# Side-chain changes in a minibinder for yeast mRNA-decapping enzyme subunit 1

How can a small protein cover a surface where oily and polar groups lie side by side? Burying hydrocarbon is generally favorable, but a polar group that loses its water needs a new partner. This site on mRNA-decapping enzyme subunit 1 from Saccharomyces cerevisiae poses that problem, with leucines, valines and alanines scattered among arginines and asparagines on helices, strands and loops.

Target sequence: MTGAATAAENSATQLEFYRKALNFNVIGRYDPKIKQLLFHTPHASLYKWDFKKDEWNKLEYQGVLAIYLRDVSQNTNLLPVSPQEVDIFDSQNGSNNIQVNNGSDNSNRNSSGNGNSYKSNDSLTYNCGKTLSGKDIYNYGLIILNRINPDNFSMGIVPNSVVNKRKVFNAEEDTLNPLECMGVEVKDELVIIKNLKHEVYGIWIHTVSDRQNIYELIKYLLENEPKDSFA

Starting binder, 86 residues: MSKMEETIKDLENVYETEKFNGQDRFILKLIIEFAKEIKKYWKEKGKPLPDDDEELQEYLEEVFSWARQFLKDKIYKRLYKKYILN

All structures and binding effects here are predicted rather than measured, and may be mistaken.

At the start, binder helix 2 lies along the target's helical stretch from Ala7 to Arg29. Binder helix 3 meets the same stretch and reaches across to target Leu145, Asn146 and Asn152. Each step alters the incumbent, the best design so far, and its changes carry forward only if the variant replaces that design.

1. What do p.Asp24Gln, p.Lys40Tyr and p.Phe70Trp do together? The variant is far inferior by the score. In the incumbent, Asp24 on helix 2 forms a salt bridge with target Arg29, while binder Lys40 and loop residue Phe70 only graze target Ser11 and Arg29, respectively. The variant cannot be placed reliably on the target. Losing the charge pair may matter, but so may either new aromatic group.

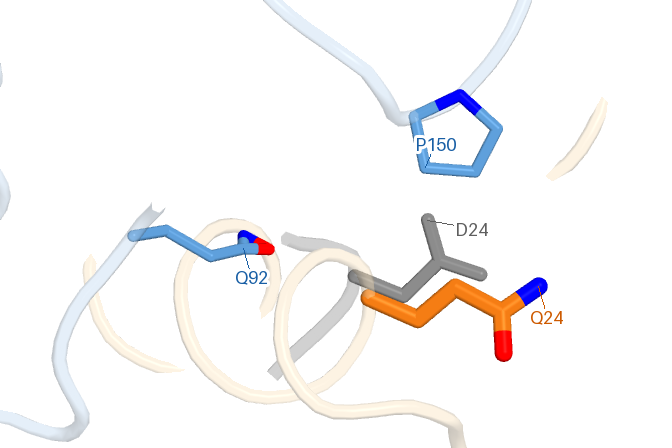
Close-up of p.Asp24Gln with the old binder laid onto the new pose, showing the old side chain in gray, the new in orange, and target Gln92 and Pro150 in blue. Each close-up shows one of several predicted models, with close polar atoms joined by dashes; the text follows the consensus of the predictions, so the two can differ.

2. What happens when p.Tyr41Phe removes a hydroxyl from helix 2? The design is about level by the score. Either ring rests against target Ser11, Ala12 and Leu15, and the phenylalanine variant adds a backbone hydrogen bond to that serine. The hydroxyl therefore seems to contribute little.

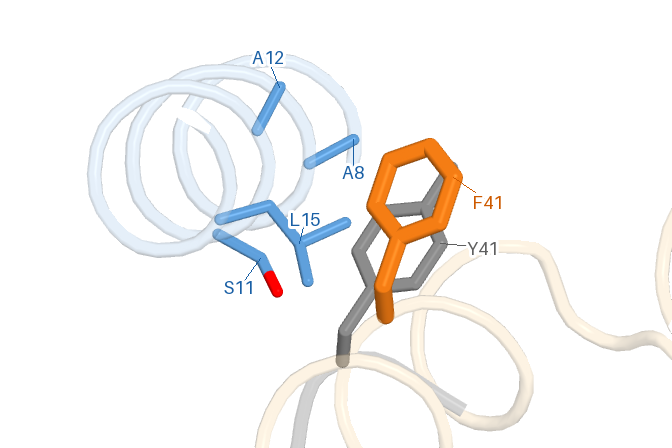
The change p.Tyr41Phe beside target Ala8, Ser11, Ala12 and Leu15.

3. How does p.Arg68Phe fare on helix 3? It is superior by the score and becomes the incumbent. The arginine only skims the target loop from Asn146 to Pro150, whereas phenylalanine lies against target Arg147. Binder Ile31 also gains contact with target Leu22, and binder Glu58 a hydrogen bond to target His43. A neutral ring may suit a positively charged neighbor in this setting, though the gains elsewhere could also contribute.

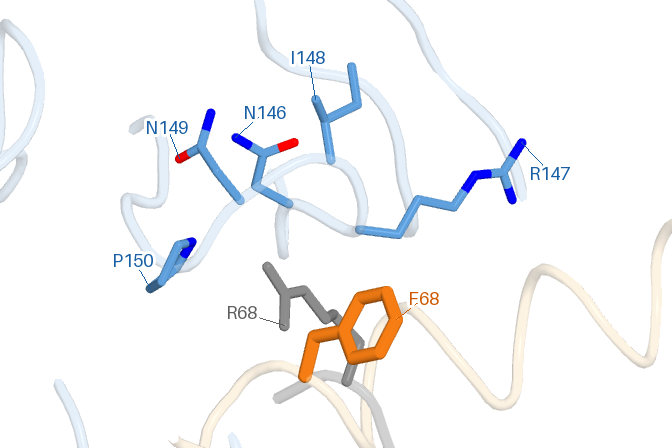
The change p.Arg68Phe with target residues Asn146 through Pro150.

4. What follows from p.Glu37Leu on helix 2? By the score, little changes. Glutamate hydrogen-bonds to target Ser11 and lies along target Gln14, Leu15 and Tyr18. Leucine gives up the bond but keeps the other contacts, which suggests that the carbon portion of the side chain does much of the work.

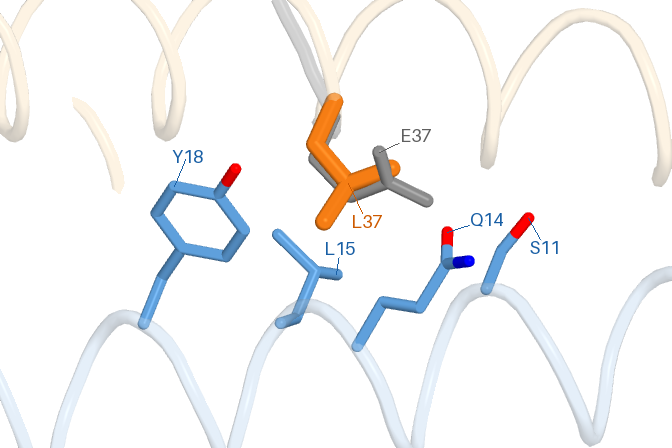
The change p.Glu37Leu among target Ser11, Gln14, Leu15 and Tyr18.

5. What about p.Glu37Gln, which keeps the shape and removes the charge? The variant roughly ties with the incumbent. Glutamine also stays against target Gln14, Leu15 and Tyr18 without bonding to target Ser11. A negative charge appears unnecessary here.

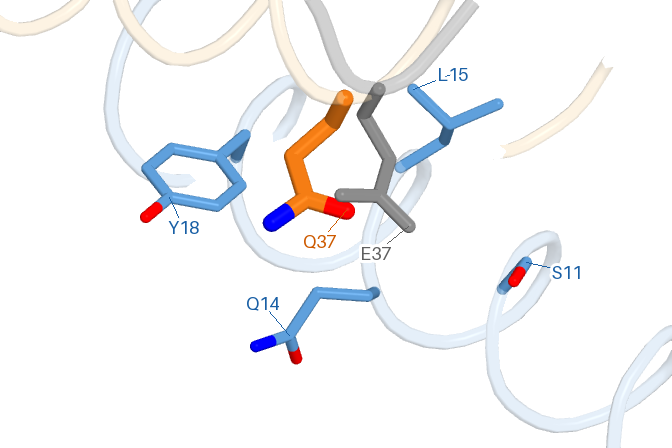
The change p.Glu37Gln among target Ser11, Gln14, Leu15 and Tyr18.

6. How does helix 2 respond to p.Ile27Trp? The result is inferior by the score. Isoleucine touches target Asn25 and Val26, while tryptophan retains only the asparagine. Farther along the helix, binder Leu30, Glu33 and Ile38 lose contact with target Ala21, Tyr18 and Leu15, respectively. Despite some new contacts elsewhere, the bulky ring plausibly keeps the helix from seating closely.

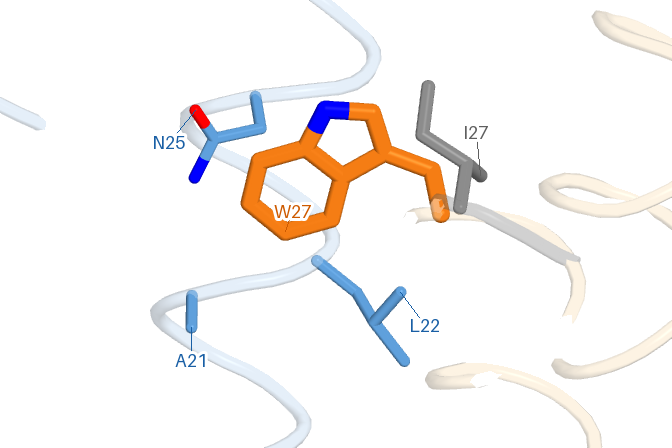
The change p.Ile27Trp near target Ala21, Leu22 and Asn25, with the old binder laid onto the new pose.

7. What does p.Glu33Gly do by removing a side chain from helix 2? It leaves the design about even by the score. Glutamate leans on target Tyr18, which glycine scarcely reaches. That contact seems dispensable, perhaps because other residues of the helix also cover the tyrosine.

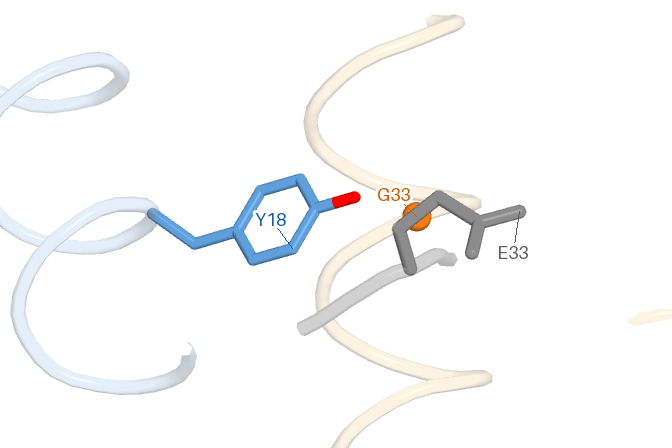
The change p.Glu33Gly beside target Tyr18.

8. What comes of p.Gln23Asp, early in helix 2? The outcome is essentially unchanged. Glutamine only brushes target Asn25 and Arg29, and the shorter aspartate finds no lasting partner. Placing an acid in the vicinity of an arginine does not guarantee a salt bridge.

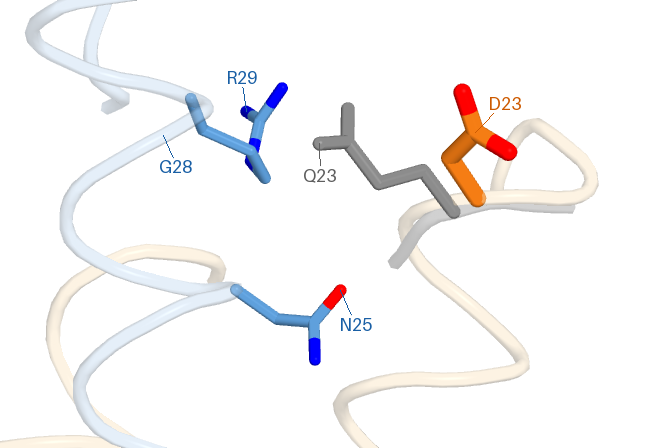
The change p.Gln23Asp with target Asn25, Gly28 and Arg29.

9. How do p.Gly22Ser, p.Tyr41Lys and p.Ser65Thr fare as a set? They are on a par with the incumbent by the score. On helix 2, position 22 has no persistent contact either way, and Lys41 trades the ring's packing for a faint touch on target Ser11. On helix 3, Ser65 hydrogen-bonds to the backbone of target Val64, whereas threonine sits against target Leu145 and Arg147. These effects may be small or may cancel.

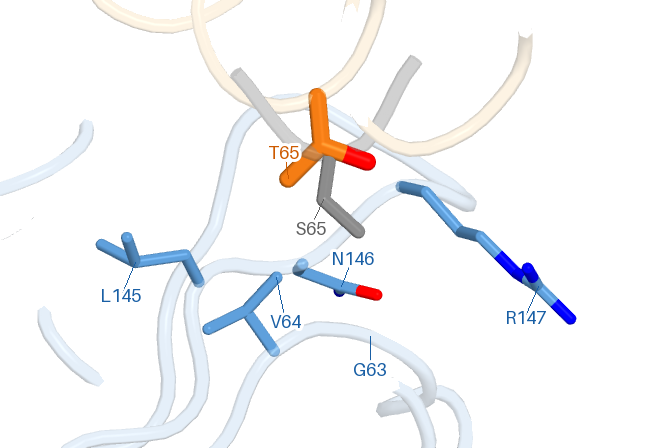
The change p.Ser65Thr with target Gly63, Val64, Leu145, Asn146 and Arg147.

10. What if p.Ser65Thr comes with p.Trp66Tyr and p.Phe70Leu? The score barely moves. Binder Thr65 meets target Val64 and Leu145 without serine's hydrogen bond. Its neighbor Tyr66 keeps tryptophan's contact with target Leu22 and hydrogen bond to target Asn23, while exchanging target Arg19 and Val26 for Val64 and Leu145. Binder Leu70 settles against target Arg29. The contacts seem rearranged without net benefit.

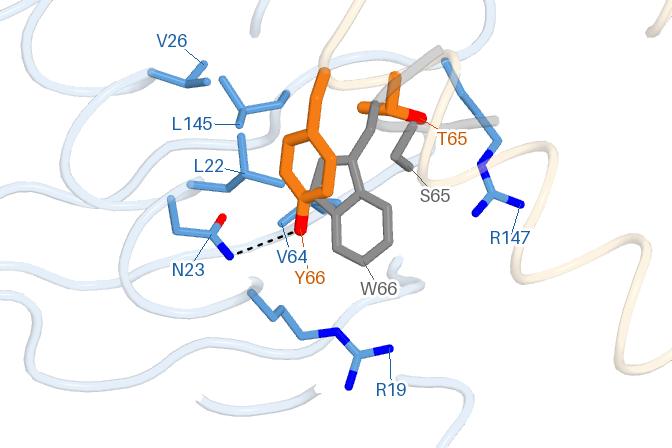
The changes p.Trp66Tyr and p.Ser65Thr with target residues including Leu22, Asn23, Val64 and Leu145.

11. What is the effect of p.Glu44Val, late in helix 2? The variant is slightly superior by the score and takes over as incumbent. Glutamate touches target Ala7 and hydrogen-bonds to target Ser11, while valine rests on target Ala7 and Ala8. A compact hydrocarbon plausibly suits those methyl groups. The binder also shifts, bringing its Phe68 against target Ile148, so the small gain may not be wholly local.

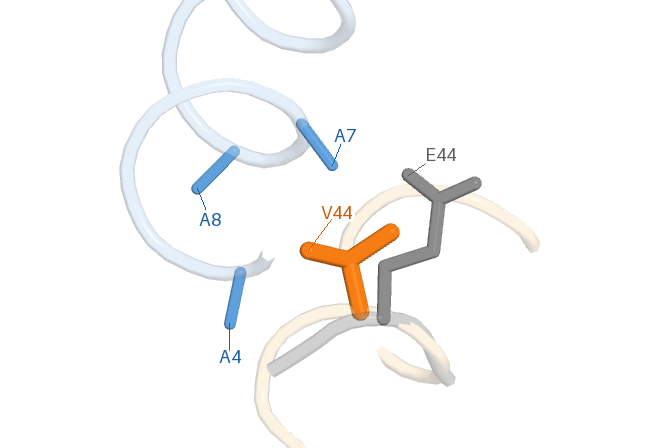
The change p.Glu44Val near target Ala4, Ala7 and Ala8, with the old binder laid onto the new pose.

12. Where does p.Glu37Ile leave the design? It is about level by the score. The pose moves, and isoleucine contacts target Ser11, Gln14, Leu15 and Tyr18 without glutamate's hydrogen bond. As with leucine and glutamine, covering this patch seems to be enough.

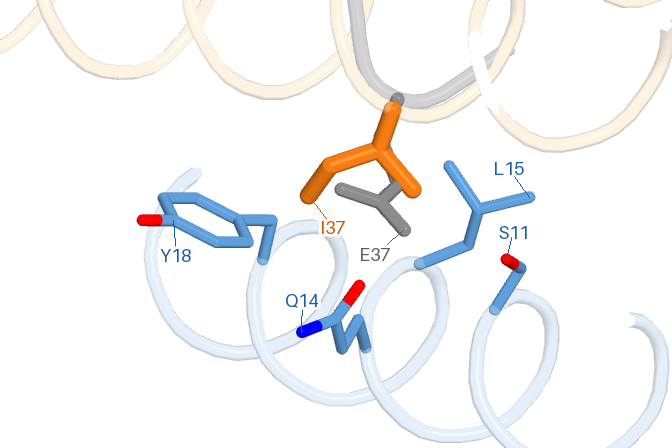
The change p.Glu37Ile among target Ser11, Gln14, Leu15 and Tyr18.

13. What results from combining p.Gln23Asp, p.Phe70Leu and p.Leu71Phe? The variant is neither clearly superior nor inferior by the score. In a shifted pose, Leu70 in the binder loop presses on target Arg29, which phenylalanine only grazes. Binder Asp23 and Phe71 hold no regular contact, and their predecessors have only marginal ones. These positions appear peripheral.

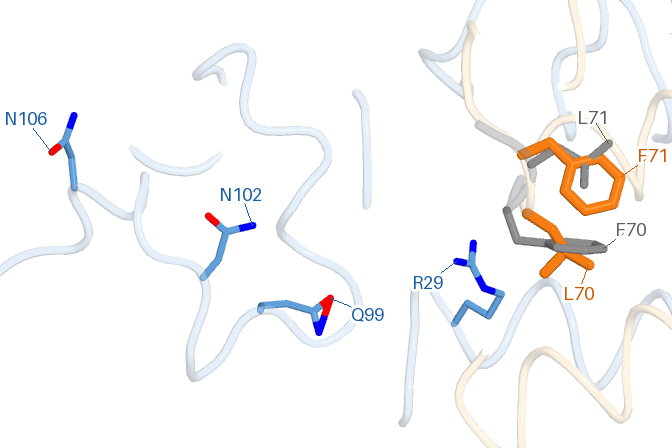
The changes p.Phe70Leu and p.Leu71Phe with target Arg29, Gln99, Asn102 and Asn106.

14. How do p.Tyr59Gln, p.Glu61Phe and p.Phe68Arg act together on helix 3? The design is superior by the score, and all three carry forward. Binder position 59 stays at the fringe, near target Arg19. Binder Phe61 gives up glutamate's salt bridge and backbone hydrogen bond to target Arg147 and lies against target His43 and Arg147, whose flat groups can suit a ring. The binder shifts, and its restored Arg68 now fits along target Asn146, Arg147, Asn149 and Pro150, though phenylalanine's contacts with target Gln99 and Ile148 go. No single change can take the credit, but comparison with step 3 suggests that the preference at position 68 depends on its surroundings.

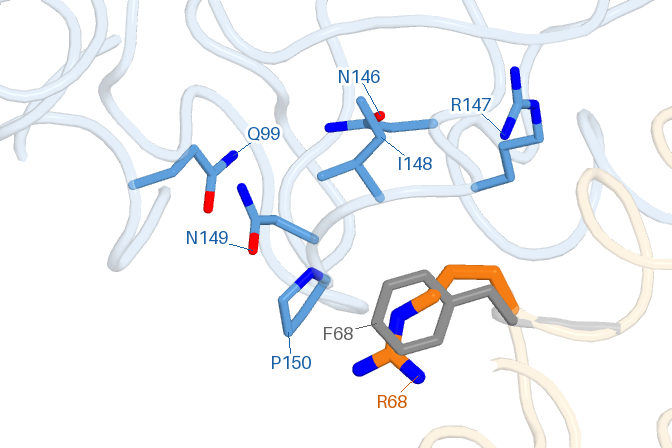
The change p.Phe68Arg with target Gln99 and Asn146 through Pro150.

15. What happens when p.Glu62Ala shortens a side chain on helix 3? The variant is comparable to the incumbent by the score. Glutamate forms a salt bridge with target Arg19 and touches target Pro42 and Val64, while alanine only just reaches the latter pair. The bridge may do little more than repay the cost of shedding water, or new contacts elsewhere may compensate.

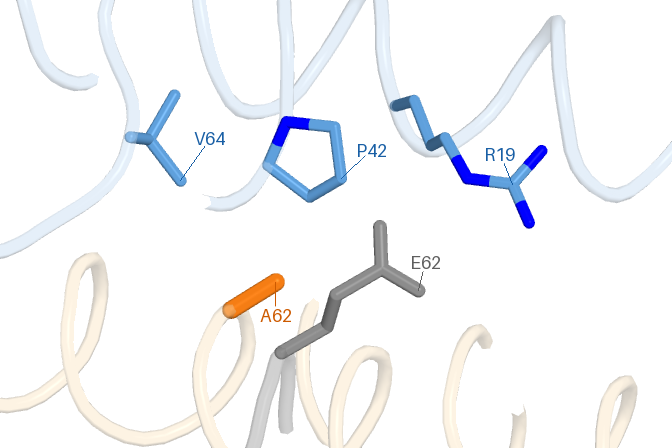
The change p.Glu62Ala beside target Arg19, Pro42 and Val64.

16. How does p.Phe61Leu compare? It is roughly equal by the score. Leucine keeps the contact with target Arg147 and loses the one with target His43. An aromatic ring thus seems optional at this point on helix 3.

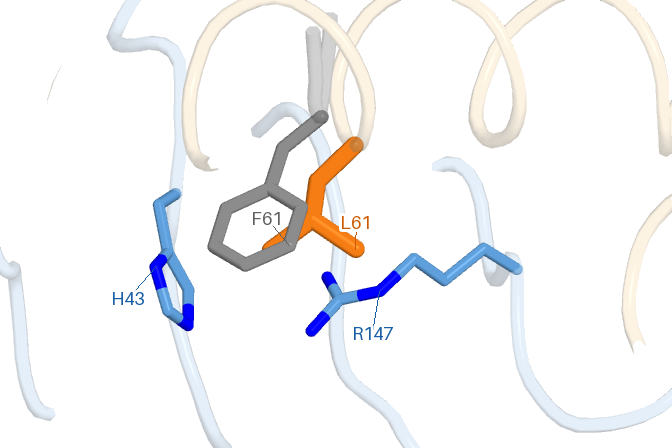
The change p.Phe61Leu beside target His43 and Arg147.

17. What do p.Phe61Trp, p.Trp66Val and p.Tyr80Trp produce? The result is a near tie. Binder Trp61 still meets target His43 and Arg147, while binder Val66 retains only target Leu22. On helix 4, Trp80 touches target Arg147 without tyrosine's hydrogen bond. Binder Leu30 also loses its former partners and meets target Asn25 instead. The contacts do not explain why these losses cost so little.

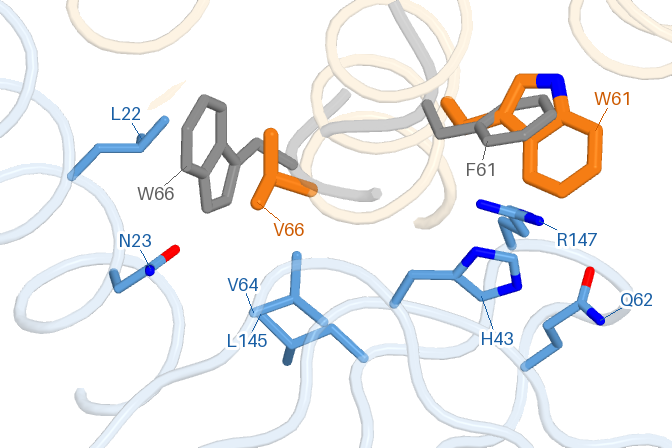
The changes p.Trp66Val and p.Phe61Trp with target residues including Leu22, Asn23, His43 and Arg147.

18. What does p.Trp66Tyr do alone? By the score, it makes little difference. As in step 10, tyrosine keeps target Leu22 and the hydrogen bond to target Asn23, and moves from target Arg19 and Val26 to Val64 and Leu145. Both side chains pair a ring with a hydrogen-bonding group, which may explain the similar outcome.

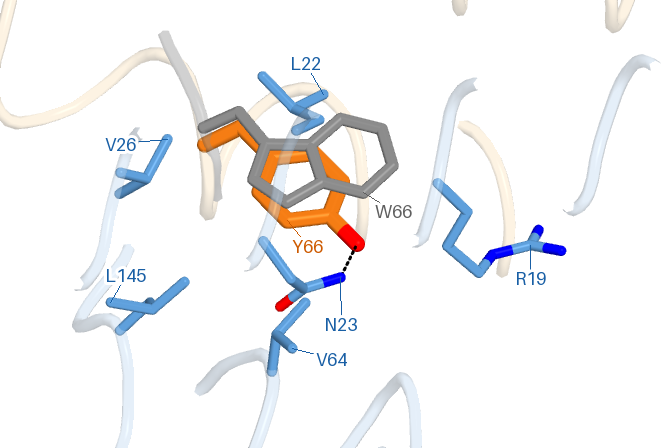
The change p.Trp66Tyr among target Arg19, Leu22, Asn23, Val26, Val64 and Leu145.

19. What follows from p.Phe26His on helix 2? The design stays about even by the score. Phenylalanine rests on target Asn25, while the smaller, more polar histidine makes only glancing contact. This interaction probably carries little weight.

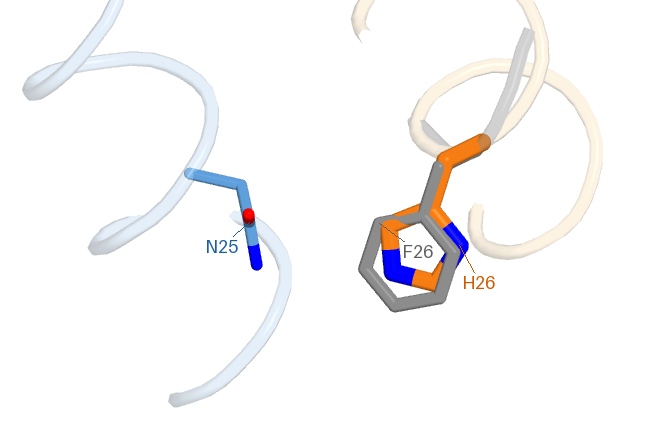
The change p.Phe26His beside target Asn25.

The best design overall is the incumbent from step 14, which is far superior to the start by the score and has a confidently predicted interface. It differs from the start by p.Glu44Val, p.Tyr59Gln and p.Glu61Phe, since position 68 returns to arginine.

Final binder: MSKMEETIKDLENVYETEKFNGQDRFILKLIIEFAKEIKKYWKVKGKPLPDDDEELQEQLFEVFSWARQFLKDKIYKRLYKKYILN

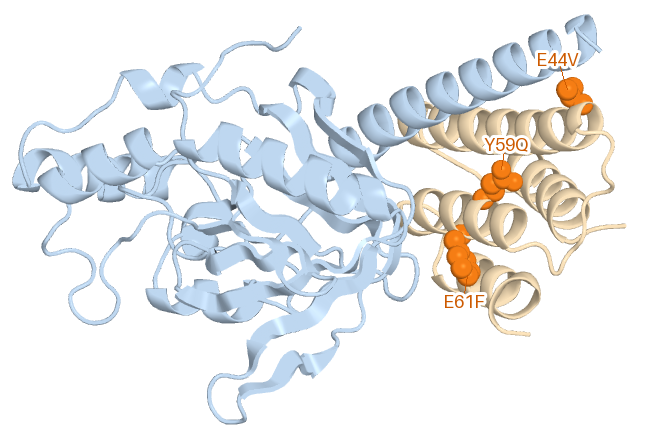
The whole final complex, with the target in pale blue, the binder in pale orange and side chains that differ from the start as orange spheres.

What does this target want from a binder? The predictions favor a largely hydrophobic face on helix 2, with binder Ile27, Leu30, Ile31, Phe34 and Ile38 covering target Leu15, Tyr18, Leu22 and Val26. Of these binder positions only 27 is varied, and there isoleucine is preferred to tryptophan. At binder position 44, valine against the target's alanines has a slight edge over glutamate.

Around that face, the modelled interface pairs binder Asp24 with target Arg29 and uses binder Ser65 and Gln69 to hydrogen-bond to the target backbone, although none is tested alone. Binder Phe61, Arg68, Tyr76 and Tyr80 gather around target Arg147. Phenylalanine and leucine serve about equally at binder position 61, as do tryptophan and tyrosine at 66. At 68, phenylalanine is favored in the starting context, while arginine belongs to the best combination, alongside Gln59 and Phe61.

The predictions leave latitude at binder positions 23, 26, 33, 37, 41 and 62 for the substitutions tried. They argue against tryptophan's bulk at 27, and against removing the charge at 24 while also placing tyrosine at 40 and tryptophan at 70.